# Varying a nanobody against a bacterial UBP-type domain-containing protein

The target is a bacterial UBP-type domain-containing protein: MSDSHGTKDDNDGSGGFHAIDQSVPPSGTGCVECDRDGSWWVHLRRCAACGHIGCCDDSINRHATAHAEQTGHRIIQSFEPGEDWFWDYTEQRFVSGPRLAPPDSRPESQPVPGPAGRVPENWLEIVQSQDGPHT

The starting nanobody, numbered sequentially along its chain, is: ELQLVESGGGLVQAGGSLTVSCAASGDISDIIYDGWSRQAPGKERELVAEILSSGYTYYADTVKGRFTISRDNAKNTLYLQMNSLKPEDTAMYYCAASKGPDRYGKASHWGQGTQVTVSG

A model of the two together, with the target as the first chain:
Amino acid sequence: MSDSHGTKDDNDGSGGFHAIDQSVPPSGTGCVECDRDGSWWVHLRRCAACGHIGCCDDSINRHATAHAEQTGHRIIQSFEPGEDWFWDYTEQRFVSGPRLAPPDSRPESQPVPGPAGRVPENWLEIVQSQDGPHT
Amino acid sequence: ELQLVESGGGLVQAGGSLTVSCAASGDISDIIYDGWSRQAPGKERELVAEILSSGYTYYADTVKGRFTISRDNAKNTLYLQMNSLKPEDTAMYYCAASKGPDRYGKASHWGQGTQVTVSG
């Protein structure tokens, strides 16, 4: 017996996008782009819509912000242990959000700045000397 | 607007203890985390300890077990209790606070520092 005649809501190909999707796990435990490129990060952020893990704006590459700009996904959550705050890039403020799919953070044993072996000894001076996005 | 003033530095013998303080004033709303960094002459500044609004703390390996960070929210004051001090702890100690999601960039505010000198 066919159920629910007239409701074929199993696929909305238009991509009814939501700012937060609680069901999507994080992409991994490191910044996607930094891992691809052999670079490093200061802290990690999780896209609340798609689970992309990117590096924070203290990082030289700022991949979490780049992801938000490229996708329109405006909400991130900290991926650092002990932090549960959400940030809205459009409103530029902290916002409330629900618990997201586990894991809640990178492993506590994983260093930040990270990953091990790619972080320059003088990383703090590098981060503090940045003038903003390089052009 | 936000102002951070460190105090409590001084000269102390190796093995001794000292507490440094950081008083926040002005536009103190929405501070999410603060912490301590230090810089010895001729060395790079290094992160020492952080405390988040959630209470989560971080310590550099070089100070774990010897230093304790705490905050008195009624006084808007951040503390660093330093025990078992070593000559290698000699440095200018800076506090920082952030109202944004990032800790070290333009959203961070820094004090002018307080000198800690450990002799012996």

All structures and binding effects described here are computed predictions, however plausible, and none has been measured.

## Trial 1: I32F and D102G

Combining I32F in the binder's CDR1 loop with D102G in CDR3 is predicted to impair binding. In the starting design, I32 rests against target W85 and F94, while D102 touches target D57 and D58 and hydrogen-bonds to the D57 backbone. The variant cannot be placed reliably on the target, and neither substitution can be blamed alone.

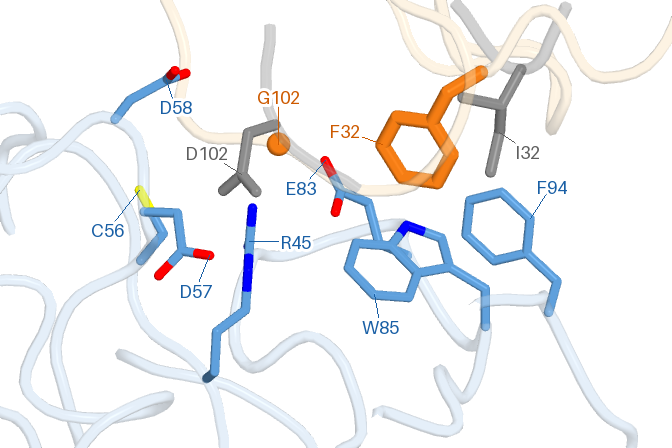
I32F and D102G overlaid on the starting pose near target D57, D58, W85 and F94, with old side chains gray, new ones orange and target residues blue. Dashes in these pictures mark polar contacts in a single prediction; the text follows the consensus of the predictions, so the two can differ.

## Trial 2: D102Q

D102Q brings a large predicted gain over the starting design. Glutamine still lies against target D57 and D58, although the hydrogen bond to D57 disappears, as does one from binder R103 to target H43. The likely benefit is that a neutral amide replaces a negative charge beside two acidic residues. This variant becomes the current lead.

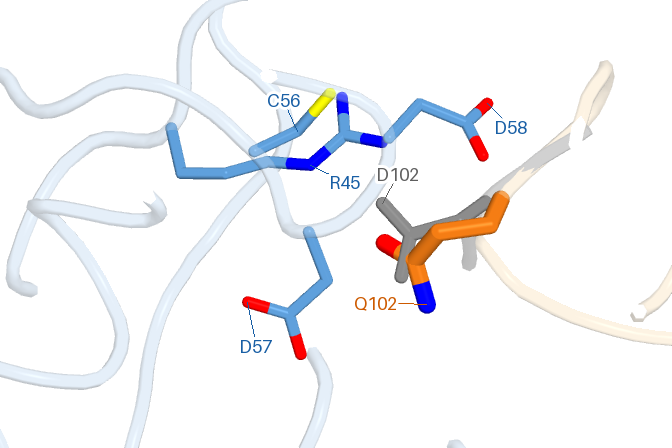
D102Q beside target R45, C56, D57 and D58.

## Trial 3: Q102R

With Q102R, predicted affinity is lower than for the current lead. Arginine keeps the packing and adds a salt bridge to target D58, but it also approaches the positive target R62. Elsewhere, binder Y33 gains a hydrogen bond to target E83, while the framework loses contacts with target N122, W123 and L124. With both charges nearby, this spot may suit a neutral side chain best, and Q102 stays.

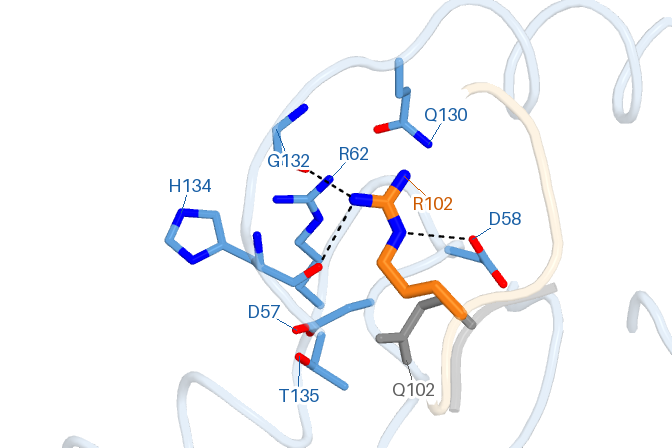
Q102R among target D57, D58 and R62.

## Trial 4: Y58K

Y58K, in CDR2, is predicted to be deleterious. Neither tyrosine nor lysine makes a lasting contact with the target. Binder L47 no longer touches target W123, but nothing at the substituted position explains the result.

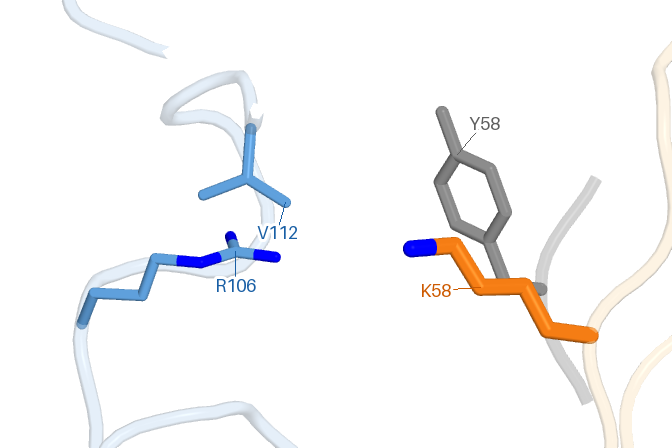
Y58K with target R106 and V112.

## Trial 5: G100M

The CDR3 substitution G100M gives a large predicted loss. Glycine only grazes target F94, and the methionine variant has no dependable binding geometry. The loop may need glycine's small size or backbone freedom.

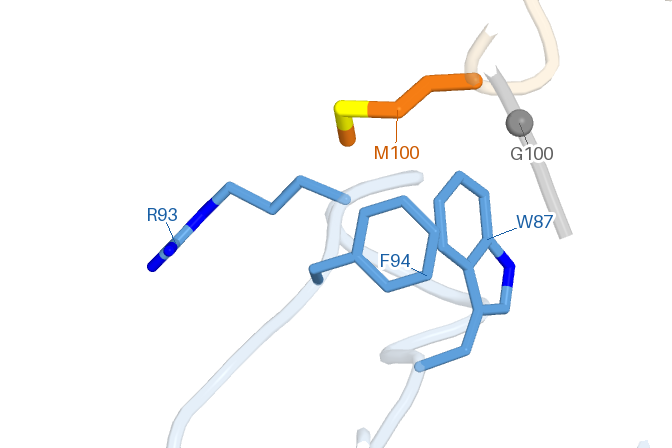
G100M overlaid on the earlier pose near target W87, R93 and F94.

## Trial 6: I32A and Y56F

Predicted affinity is far lower when I32A is paired with Y56F. In the current lead, I32 meets target F94, and Y56 in CDR2 lies over target P81 and G82. The pair removes hydrophobic bulk at one site and a hydroxyl at the other. Either could matter, and the variant's placement is too uncertain to show new contacts.

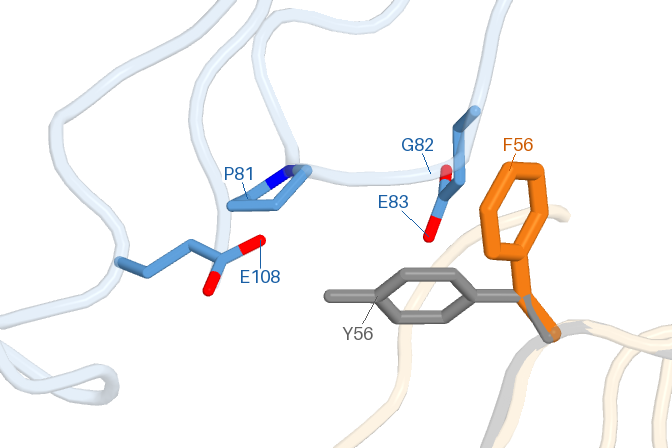
Y56F overlaid on the earlier pose near target P81, G82 and E83.

## Trial 7: L52T

L52T, in CDR2, is predicted to weaken binding. Threonine sits against target E83 just as leucine does, but other contacts rearrange. Binder I32 and Y33 pick up target W85 and E83, while binder R45, P101 and Y104 lose their packing against target L124, F94 and H43, respectively. The larger, nonpolar leucine may support the surrounding interface better.

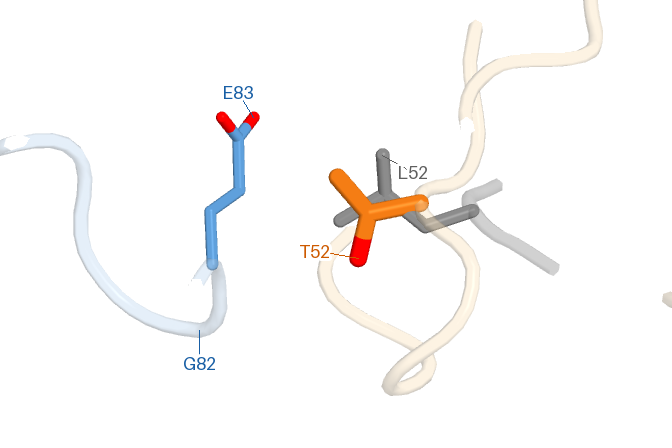
L52T beside target G82 and E83.

## Trial 8: L52Y and Y56T

Together, L52Y and Y56T produce a predicted loss. Position 52 trades packing against target E83 for a hydrogen bond to target H43, and the shorter T56 gives up target P81 and G82. Binder R103 and Y104 also stop packing against H43. One new hydrogen bond apparently does not repay the lost surface contact.

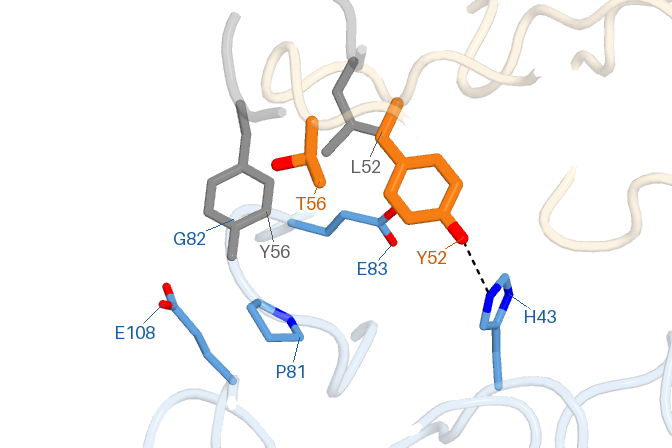
L52Y and Y56T with target H43, P81, G82 and E83.

## Trial 9: Y104I

Y104I is predicted to impair binding severely. This CDR3 tyrosine nestles among target loop residues V42, H43 and D58 and helix residues W123 and L124, and its backbone hydrogen-bonds to D58. With isoleucine, no convincing complex emerges. A shorter, branched side chain probably cannot span the loops and helix as the aromatic ring does.

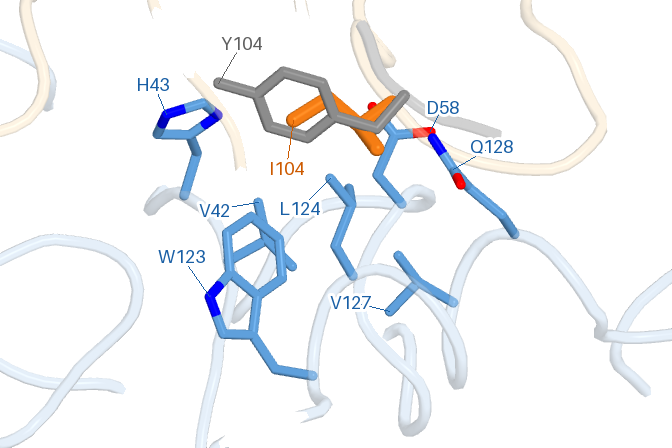
Y104I among target V42, H43, D58, W123 and L124.

## Trial 10: I32W and R103T

A large predicted loss follows from I32W plus R103T. Beforehand, I32 touches target F94, while R103 in CDR3 leans on target H43, forms a salt bridge with E83 and bonds to D58 through its backbone. The new contacts are uncertain. Tryptophan's bulk, the missing positive charge or both could be responsible.

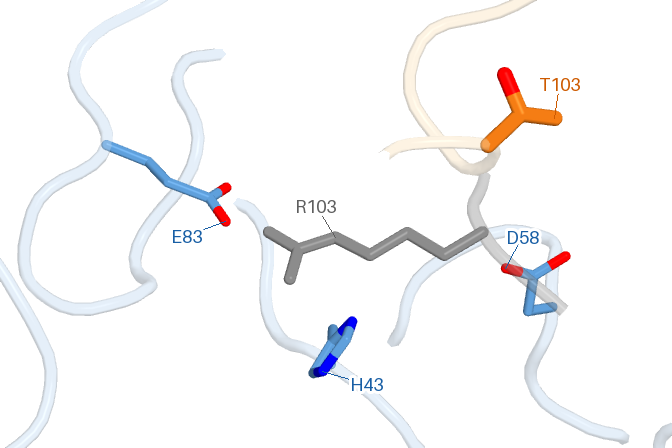
R103T with target H43, D58 and E83.

## Trial 11: R103Q

On its own, R103Q is predicted to be strongly deleterious. The variant has no trustworthy placement, but neutral glutamine cannot reproduce arginine's salt bridge to target E83. This suggests that a long, positive side chain matters here, which also fits trial 10.

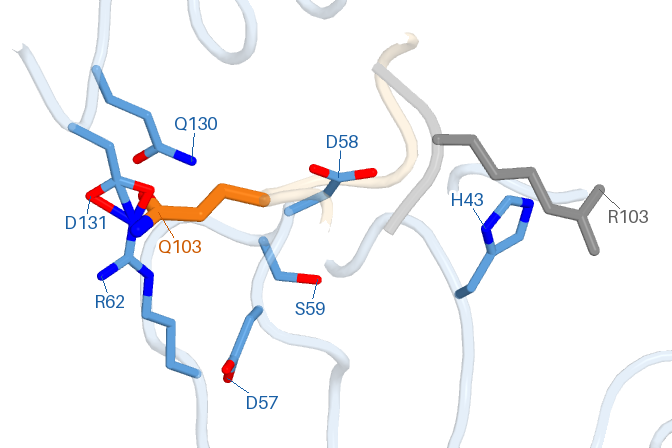
R103Q overlaid on the earlier pose near target H43, D57 and D58.

## Trial 12: D34E

Predicted affinity is higher with D34E in CDR1. The side chain grows by one methylene and keeps its charge. Neither version consistently touches the target, so the contacts leave this gain unexplained. The current lead now carries D34E and D102Q.

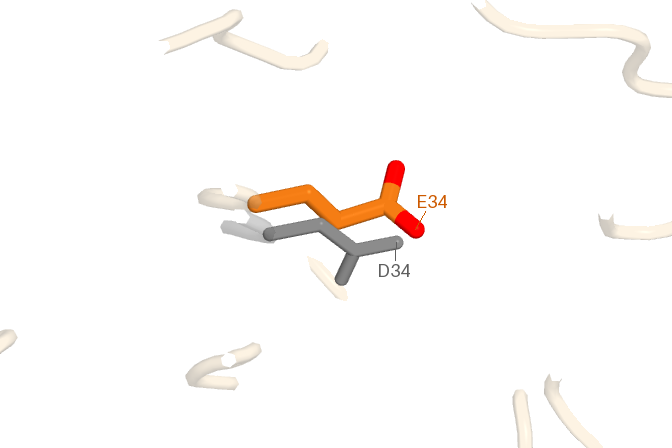
D34E, with no target residue near enough to draw.

## Trial 13: S54T and K106E

S54T in CDR2 and K106E in CDR3 sharply lower predicted affinity. S54's hydrogen bond to the target G82 backbone gives way to a glancing contact between T54 and target D84. K106 lies against target G132 and H134 and bonds to D131 through its backbone, whereas E106 holds no stable contact. The whole binder also shifts, and the two substitutions' effects cannot be separated.

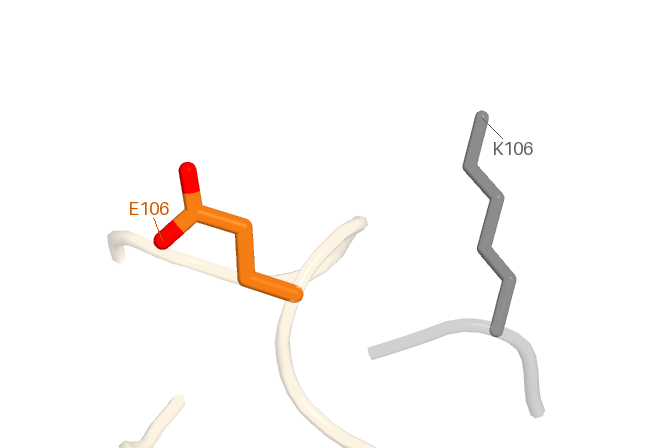
K106E, with the old binder overlaid on the new pose and no target residue near enough to draw.

## Trial 14: Y56Q and G100Y

Y56Q with G100Y is predicted to be highly deleterious. The pair removes the ring covering target P81 and G82 and adds one where glycine skims target F94. How this variant would sit is unclear. Crowding at position 100 would agree with trial 5, though Y56Q may contribute too.

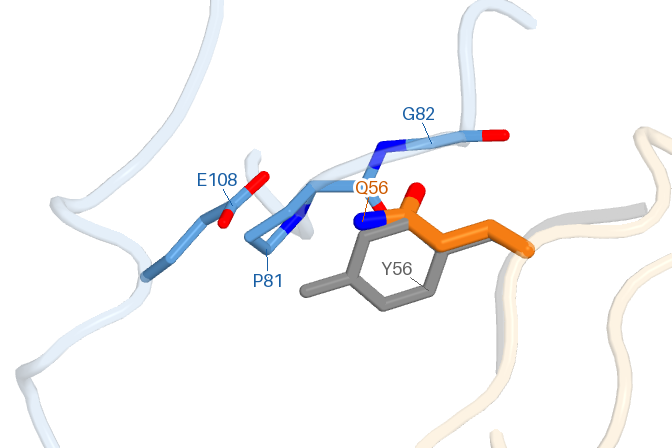
Y56Q overlaid on the earlier pose near target P81, G82 and E108.

## Trial 15: I32F and Y58K

I32F and Y58K together are predicted to improve binding greatly. F32 reaches both target W85 and F94, where the current lead's isoleucine reaches only F94. Position 58 exchanges a faint contact with target V112 for a place near the like-charged target R106.

Elsewhere, binder L47 gains target L124, and binder Y56 swaps packing against target P81 for a hydrogen bond to its backbone. Target R45 loses its hydrogen bond to the binder's P101 backbone and now has binder R103's positive charge nearby.

Aromatic packing is a plausible source of the gain, but neither substitution is tested alone in this background. Both appeared in earlier predicted losses, so context seems to matter. Both are kept.

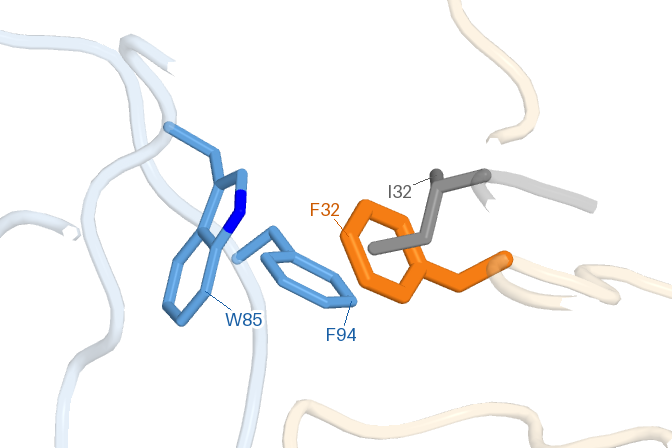
I32F beside target W85 and F94.

## What the predictions favor

The best design overall carries I32F, D34E, Y58K and D102Q, with a confidently modelled interface and far higher predicted affinity than the start: ELQLVESGGGLVQAGGSLTVSCAASGDISDIFYEGWSRQAPGKERELVAEILSSGYTKYADTVKGRFTISRDNAKNTLYLQMNSLKPEDTAMYYCAASKGPQRYGKASHWGQGTQVTVSG

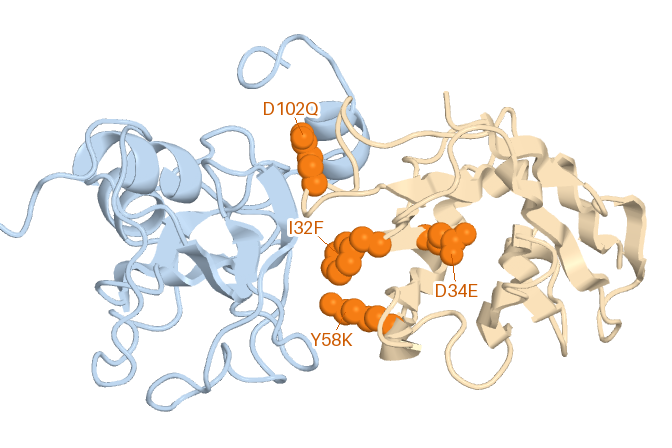
The final complex, with the target pale blue, the binder pale orange and side chains that differ from the start as orange spheres.

CDR3 carries the core of the modelled interface. The predictions favor an aromatic Y104 between the target's loops and helix, a positive R103 reaching target E83, and a neutral, polar Q102 beside target D57 and D58. They also favor a tiny G100 next to P101, which rests on target W85, W87 and F94.

Around that core, the preferred design places hydrophobic F32 on target W85 and F94, leucine 52 against target E83, and tyrosine 56 at target P81 and G82. Its framework residues R45, L47 and W110 line the target helix. E34 helps for unclear reasons, and K58 is favored only in combination.

The predictions argue against either charge at binder position 102, bulk at 100, loss of charge at 103 and loss of the ring at 104. They also caution against accepting a new salt bridge or hydrogen bond at the expense of surrounding packing.